# Reading mutations in a minibinder against MYPE4850

The target is the UPF0122 protein MYPE4850 from Malacoplasma penetrans.

Target sequence: MKELDLSQISLLIDFYGNLLTDKQLQNLIDYYFNDLSLSEIAANNNVSRTAIHDSIKKSKNELEQFENKLKFIYRFNLRKEIYKQIKDNNLLDQLLETEVEQLWKTK

Starting minibinder: MSLYELLEEAYELGDIEAFFEAIRRVRSGEASKEEIREAIERLRRDPDEPAKVYAEWLEKVLAQ

All structures and binding effects described here are computed predictions, not experimental measurements.

## 1. W57Y

The starting design is our first template, the design to beat. Its Trp57, on helix 4, rests against target Leu19. With W57Y installed, the design is predicted to be an inferior binder.

Tyr57 still meets Leu19, but binder Phe19 and Ile23 lose touch with it. The smaller, more polar ring may support this hydrophobic cluster less well. Trp57 stays.

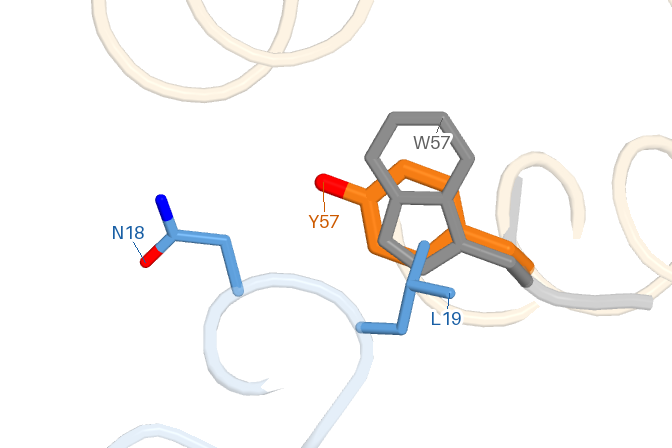
W57Y beside target Asn18 and Leu19, with the old side chain gray, the new one orange and target residues blue. The close-ups each come from a single predicted structure, whose polar contacts are dashed; only those that persist from model to model count as bonds in the text.

## 2. I16Y

Binder Ile16, on helix 2, contacts target Phe15, Phe72 and Val100. The verdict on I16Y is that it seems to hurt predicted binding badly.

Tyr16 keeps both phenylalanines, leaves Val100, reaches target Arg79 and Gln102, and hydrogen-bonds to Glu99. Elsewhere, binder Glu49 loses its salt bridge to target Lys69. Accommodating the larger ring may shift the binder in this setting, and the mutant is dropped.

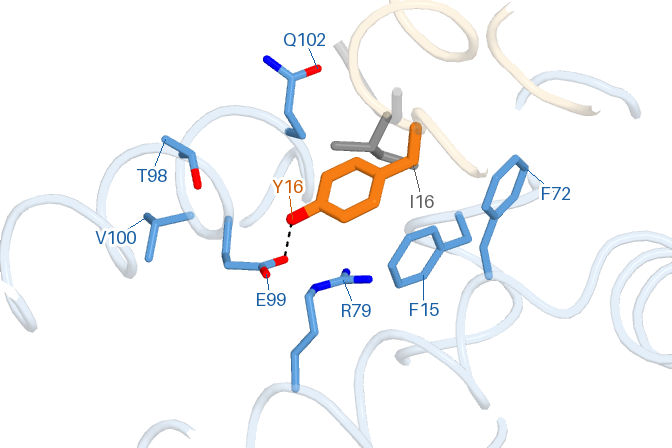
I16Y among target Phe15, Phe72, Arg79, Glu99, Val100 and Gln102.

## 3. F19L and V53E

Binder Phe19, on helix 2, touches target Tyr16, Leu19 and Phe72, while Val53, on helix 4, touches target Phe66, Lys69 and Leu70. Relative to the template, F19L with V53E greatly weakens the modelled association.

No reliable binding arrangement emerges. Removing an aromatic ring and putting a charge in a largely nonpolar patch could each be costly, but we cannot divide the blame. Neither is kept.

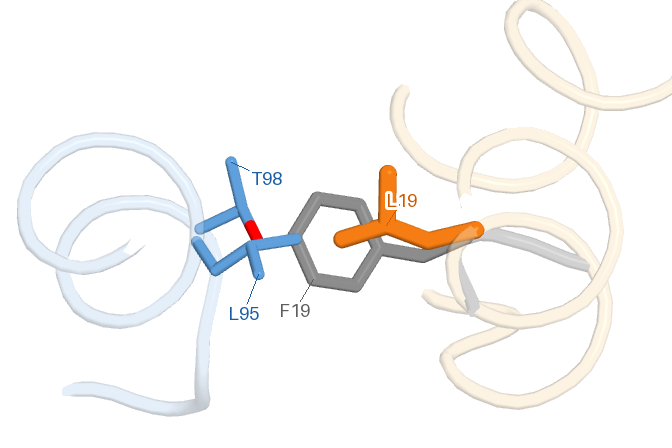
F19L with target Leu95 and Thr98, the template overlaid on the mutant's pose.

## 4. R27N

Binder Arg27, on helix 2, lies against target Asn18, hydrogen-bonds to its backbone and forms a salt bridge with Asp22. R27N seems to diminish predicted affinity sharply.

Asn27 only grazes Asn18, and binder Glu49 also parts from target Lys69. Asparagine probably lacks the reach and charge to replace arginine, which stays.

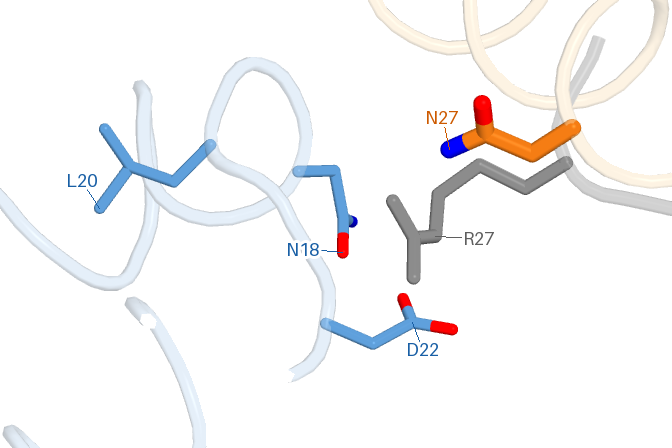
R27N near target Asn18, Leu20 and Asp22.

## 5. I23H

Binder Ile23, on helix 2, sits against target Asn18 and Leu19. With I23H installed, we expect a far inferior binder.

The mutant cannot be placed on the target with confidence. A flat, polar ring may fit poorly where a branched hydrocarbon covers Leu19. The template keeps Ile23.

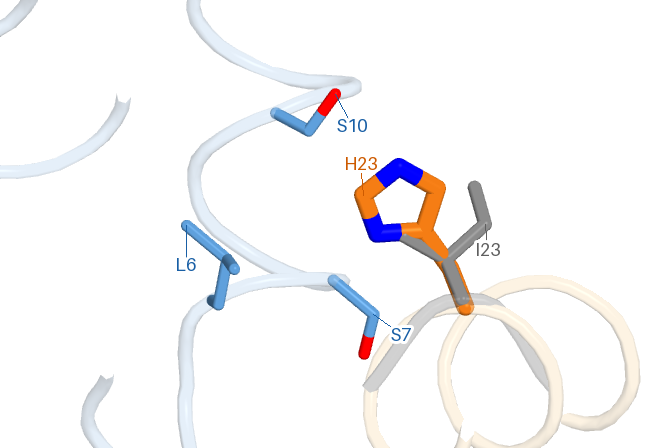
I23H with target Leu6, Ser7 and Ser10, the template overlaid on the mutant's pose.

## 6. D15S and I16Y

Binder Asp15, in a loop, just brushes target Phe72, and Ile16 contacts target Phe15, Phe72 and Val100. Together, D15S and I16Y seem to matter little for predicted binding, so the template stands.

Ser15 also brushes Phe72. Tyr16 keeps isoleucine's partners, adds target Arg79 and Leu103, and hydrogen-bonds to Arg79 and the backbones of Phe72 and Phe76. Comparison with mutant 2 shows D15S offsetting the tyrosine's cost, perhaps by letting the ring settle differently.

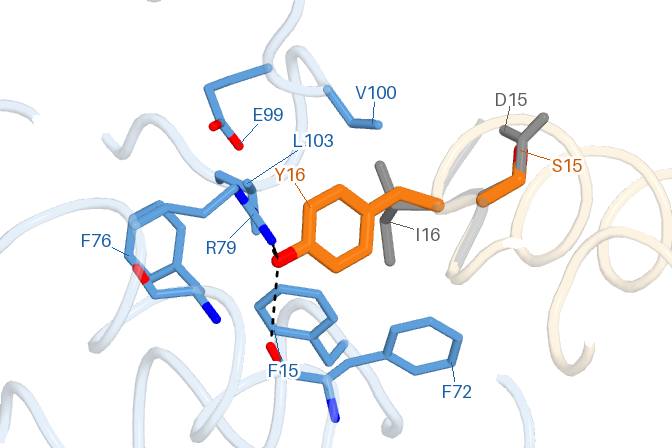
I16Y and D15S with target Phe15, Phe72, Phe76, Arg79, Val100 and Leu103.

## 7. E49F

Binder Glu49, on helix 4, lies against target Lys69 and forms a salt bridge with it. Compared with the template, E49F severely weakens the computed association and is discarded.

The mutant's placement is uncertain. Phenylalanine cannot pair with lysine's charge, and its nonpolar bulk may be a further burden at this polar site.

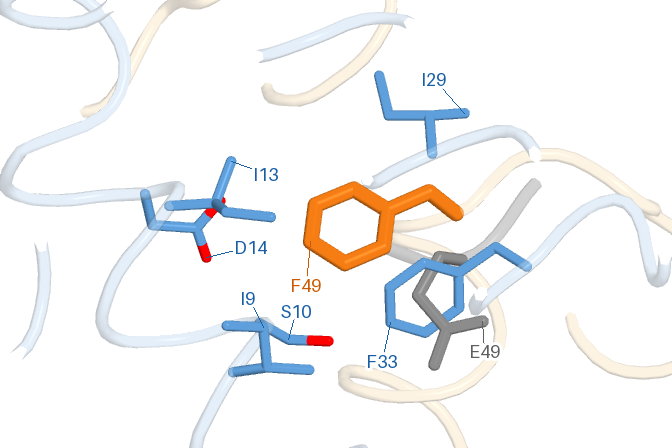
E49F with target Ile9, Ile13, Asp14, Ile29 and Phe33, the template overlaid on the mutant's pose.

## 8. P50M

Binder Pro50, early in helix 4, touches target Leu70. P50M appears to diminish predicted affinity greatly.

There is no trustworthy complex from which to read new contacts. Proline often suits the first turn of a helix, so a long, flexible methionine may disturb the local shape. Pro50 stays.

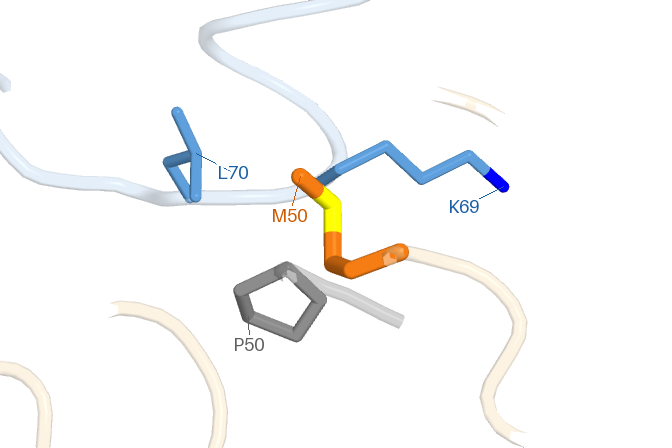
P50M beside target Lys69 and Leu70.

## 9. I16V

We return to binder Ile16 and its target partners Phe15, Phe72 and Val100. With I16V installed, the design is predicted to be a superior binder, and it becomes the template.

Val16 retains Phe72 and Val100 but gives up Phe15, while binder Phe20 gains Val100. Trimming one carbon may let helix 2 seat more comfortably while keeping the position hydrophobic.

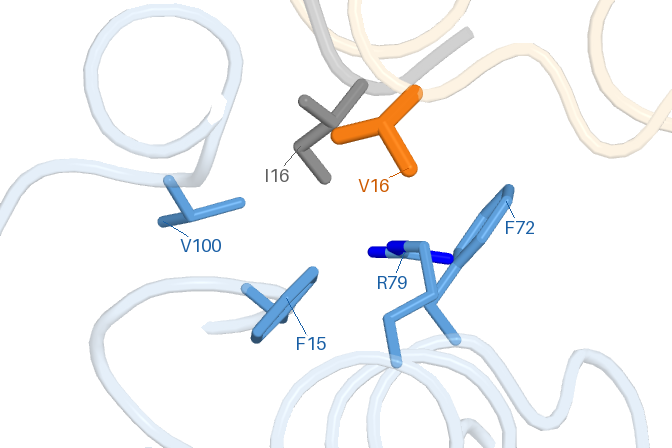
I16V among target Phe15, Phe72, Arg79 and Val100.

## 10. D48S

Binder Asp48 lies in a loop and has no lasting contact with the target. D48S seems not to matter for predicted binding, and the template is unchanged.

Ser48 finds no steady partner either. Binder Val16 picks up target Phe15, Phe20 trades target Val100 for Gln102, and Glu49 loses target Lys69. These shifts may cancel, and they suggest that the Lys69 salt bridge is not indispensable.

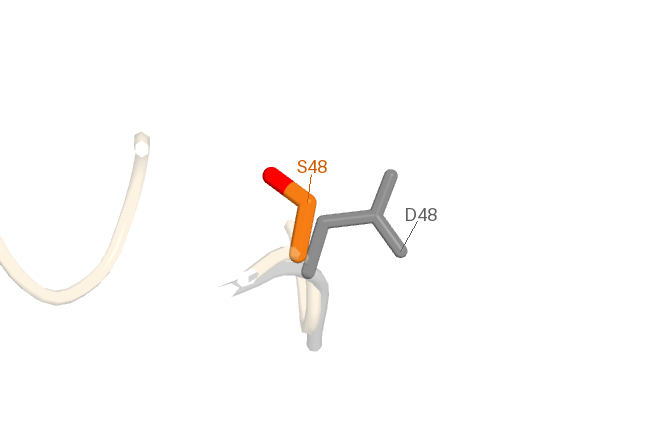
D48S, with no target residue close enough to draw.

## 11. Y54L

Binder Tyr54, on helix 4, leans on target Leu70. Relative to the template, Y54L slightly strengthens the modelled association and is carried forward with I16V.

Leu54 keeps Leu70, which gains binder Phe19 and loses Pro50. Binder Val16 now reaches target Phe15, and Trp57 reaches target Phe66. The compact leucine may give its neighbors room to close in.

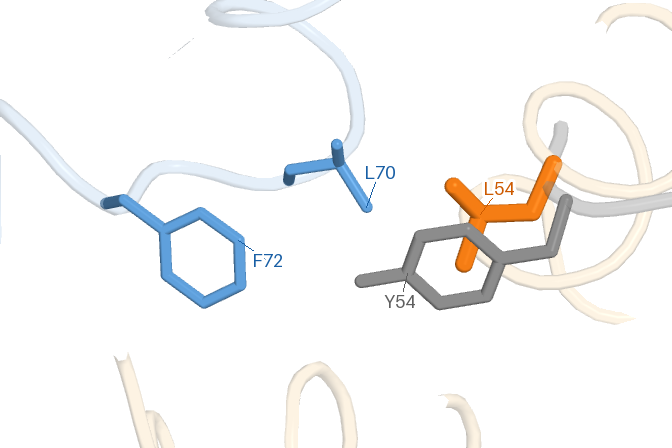
Y54L beside target Leu70 and Phe72.

## 12. V53L and K60R

On helix 4, binder Val53 contacts target Phe66, Lys69 and Leu70, while Lys60 skims target Glu62. V53L with K60R seems to leave predicted affinity intact, and neither is adopted.

Leu53 holds Phe66 and Lys69, but both it and binder Leu54 lose Leu70. Binder Pro50 gains Lys69, and Arg60 only grazes Glu62 and Phe66. The extra bulk apparently redistributes the packing without improving it.

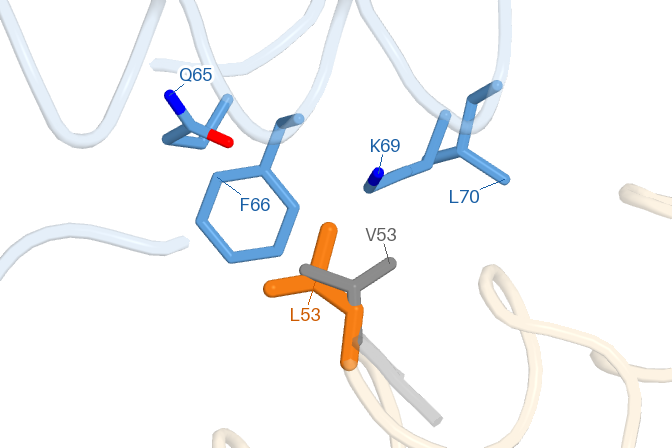
V53L among target Gln65, Phe66, Lys69 and Leu70.

## 13. Y11I and W57F

Binder Tyr11, on helix 1, hydrogen-bonds through its backbone to target Arg75. Trp57 now contacts target Leu19 and Phe66 and hydrogen-bonds to the Leu19 backbone. With Y11I and W57F installed, we expect a roughly equivalent binder, so the template stands.

Ile11 preserves the Arg75 bond, which needs no particular side chain. Phe57 keeps only the packing against Leu19, binder Phe19 loses target Leu70, and Glu49 loses its salt bridge. The contacts do not explain why these losses cost so little.

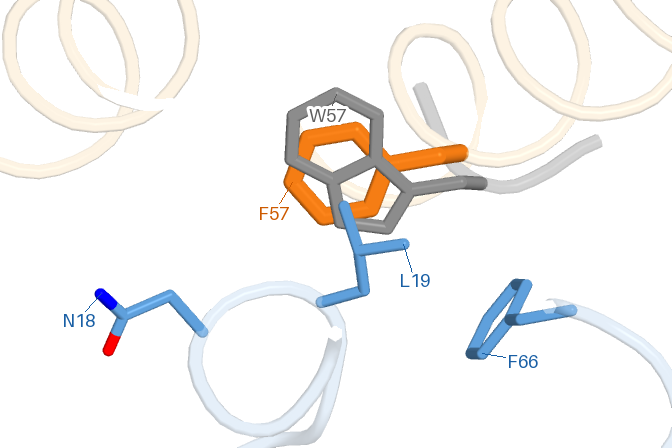
W57F near target Asn18, Leu19 and Phe66.

## 14. D15S and D48S

In the current template, neither Asp15 nor Asp48 makes steady contact with the target from its loop. D15S with D48S seems to help predicted binding, and both join the template.

Ser15 merely brushes target Phe72 and Ser48 has no lasting partner, so contacts offer little explanation. Altered loop geometry or reduced negative charge may contribute. Mutants 6 and 10 point toward D15S, but neither mutation is tested alone on this template.

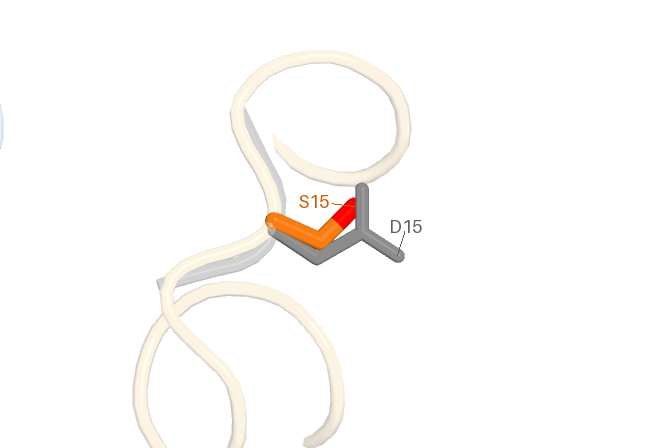
D15S, with no target residue near enough to show.

## 15. R27Y

Binder Arg27 still contacts target Asn18, hydrogen-bonds to its backbone and pairs with Asp22. Against the template, R27Y greatly weakens the predicted association and is rejected.

Tyr27 preserves both Asn18 interactions but has no salt bridge to Asp22. Binder Glu49 also loses its salt bridge, and Trp57 loses its hydrogen bond and its contact with target Phe66. Taken with R27N, this suggests that positive charge matters here.

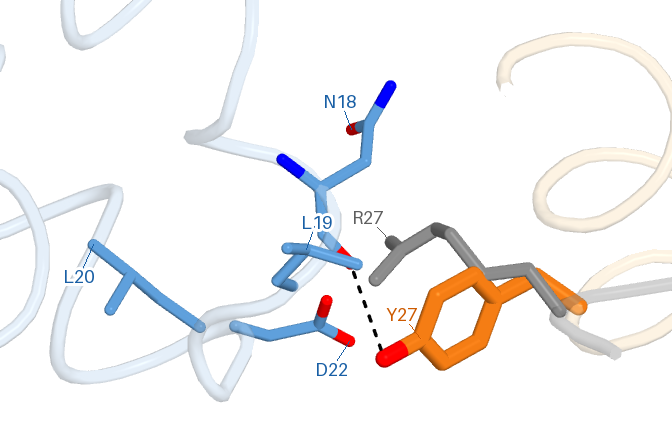
R27Y beside target Asn18, Leu19, Leu20 and Asp22.

## The resulting design and what the target favors

The best design is mutant 14, which carries D15S, I16V, D48S and Y54L. It is predicted to bind far better than the start, with a confidently modelled interface.

Final sequence: MSLYELLEEAYELGSVEAFFEAIRRVRSGEASKEEIREAIERLRRDPSEPAKVLAEWLEKVLAQ

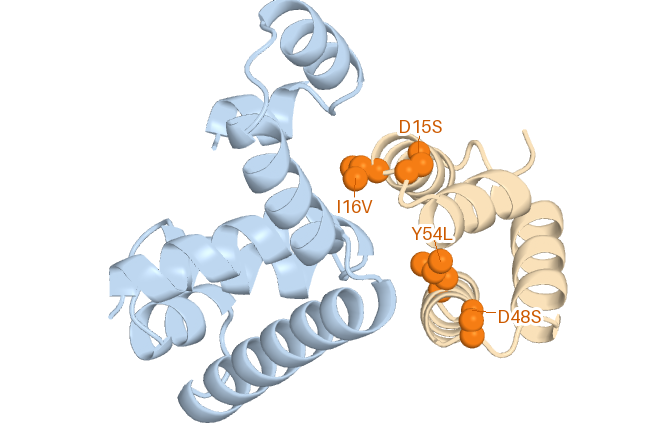
The final complex, with the target pale blue, the binder pale orange and the mutated side chains as orange spheres.

The predictions favor a hydrophobic face on binder helices 2 and 4. On helix 2, they favor a small branched Val16, aromatic Phe19 and Phe20, and aliphatic Ile23, together covering target Phe15, Leu19, Phe72 and Val100. On helix 4, compact Val53 and Leu54 meet target Leu70, while aromatic Trp57 spans target Leu19 and Phe66. The evidence for Phe19 and Val53 comes from paired mutations, and that for Phe20 from contacts alone.

Around this face, the predictions favor a long, positive Arg27 facing target Asn18 and Asp22, an acidic Glu49 near target Lys69, proline at binder position 50, and the pair of loop serines at 15 and 48. They disfavor neutral replacements for Arg27, histidine at 23, phenylalanine at 49, methionine at 50, tyrosine at 57, and F19L combined with V53E. Tyrosine at 16 is tolerated alongside Ser15, but its extra contacts bring no predicted advantage over the start.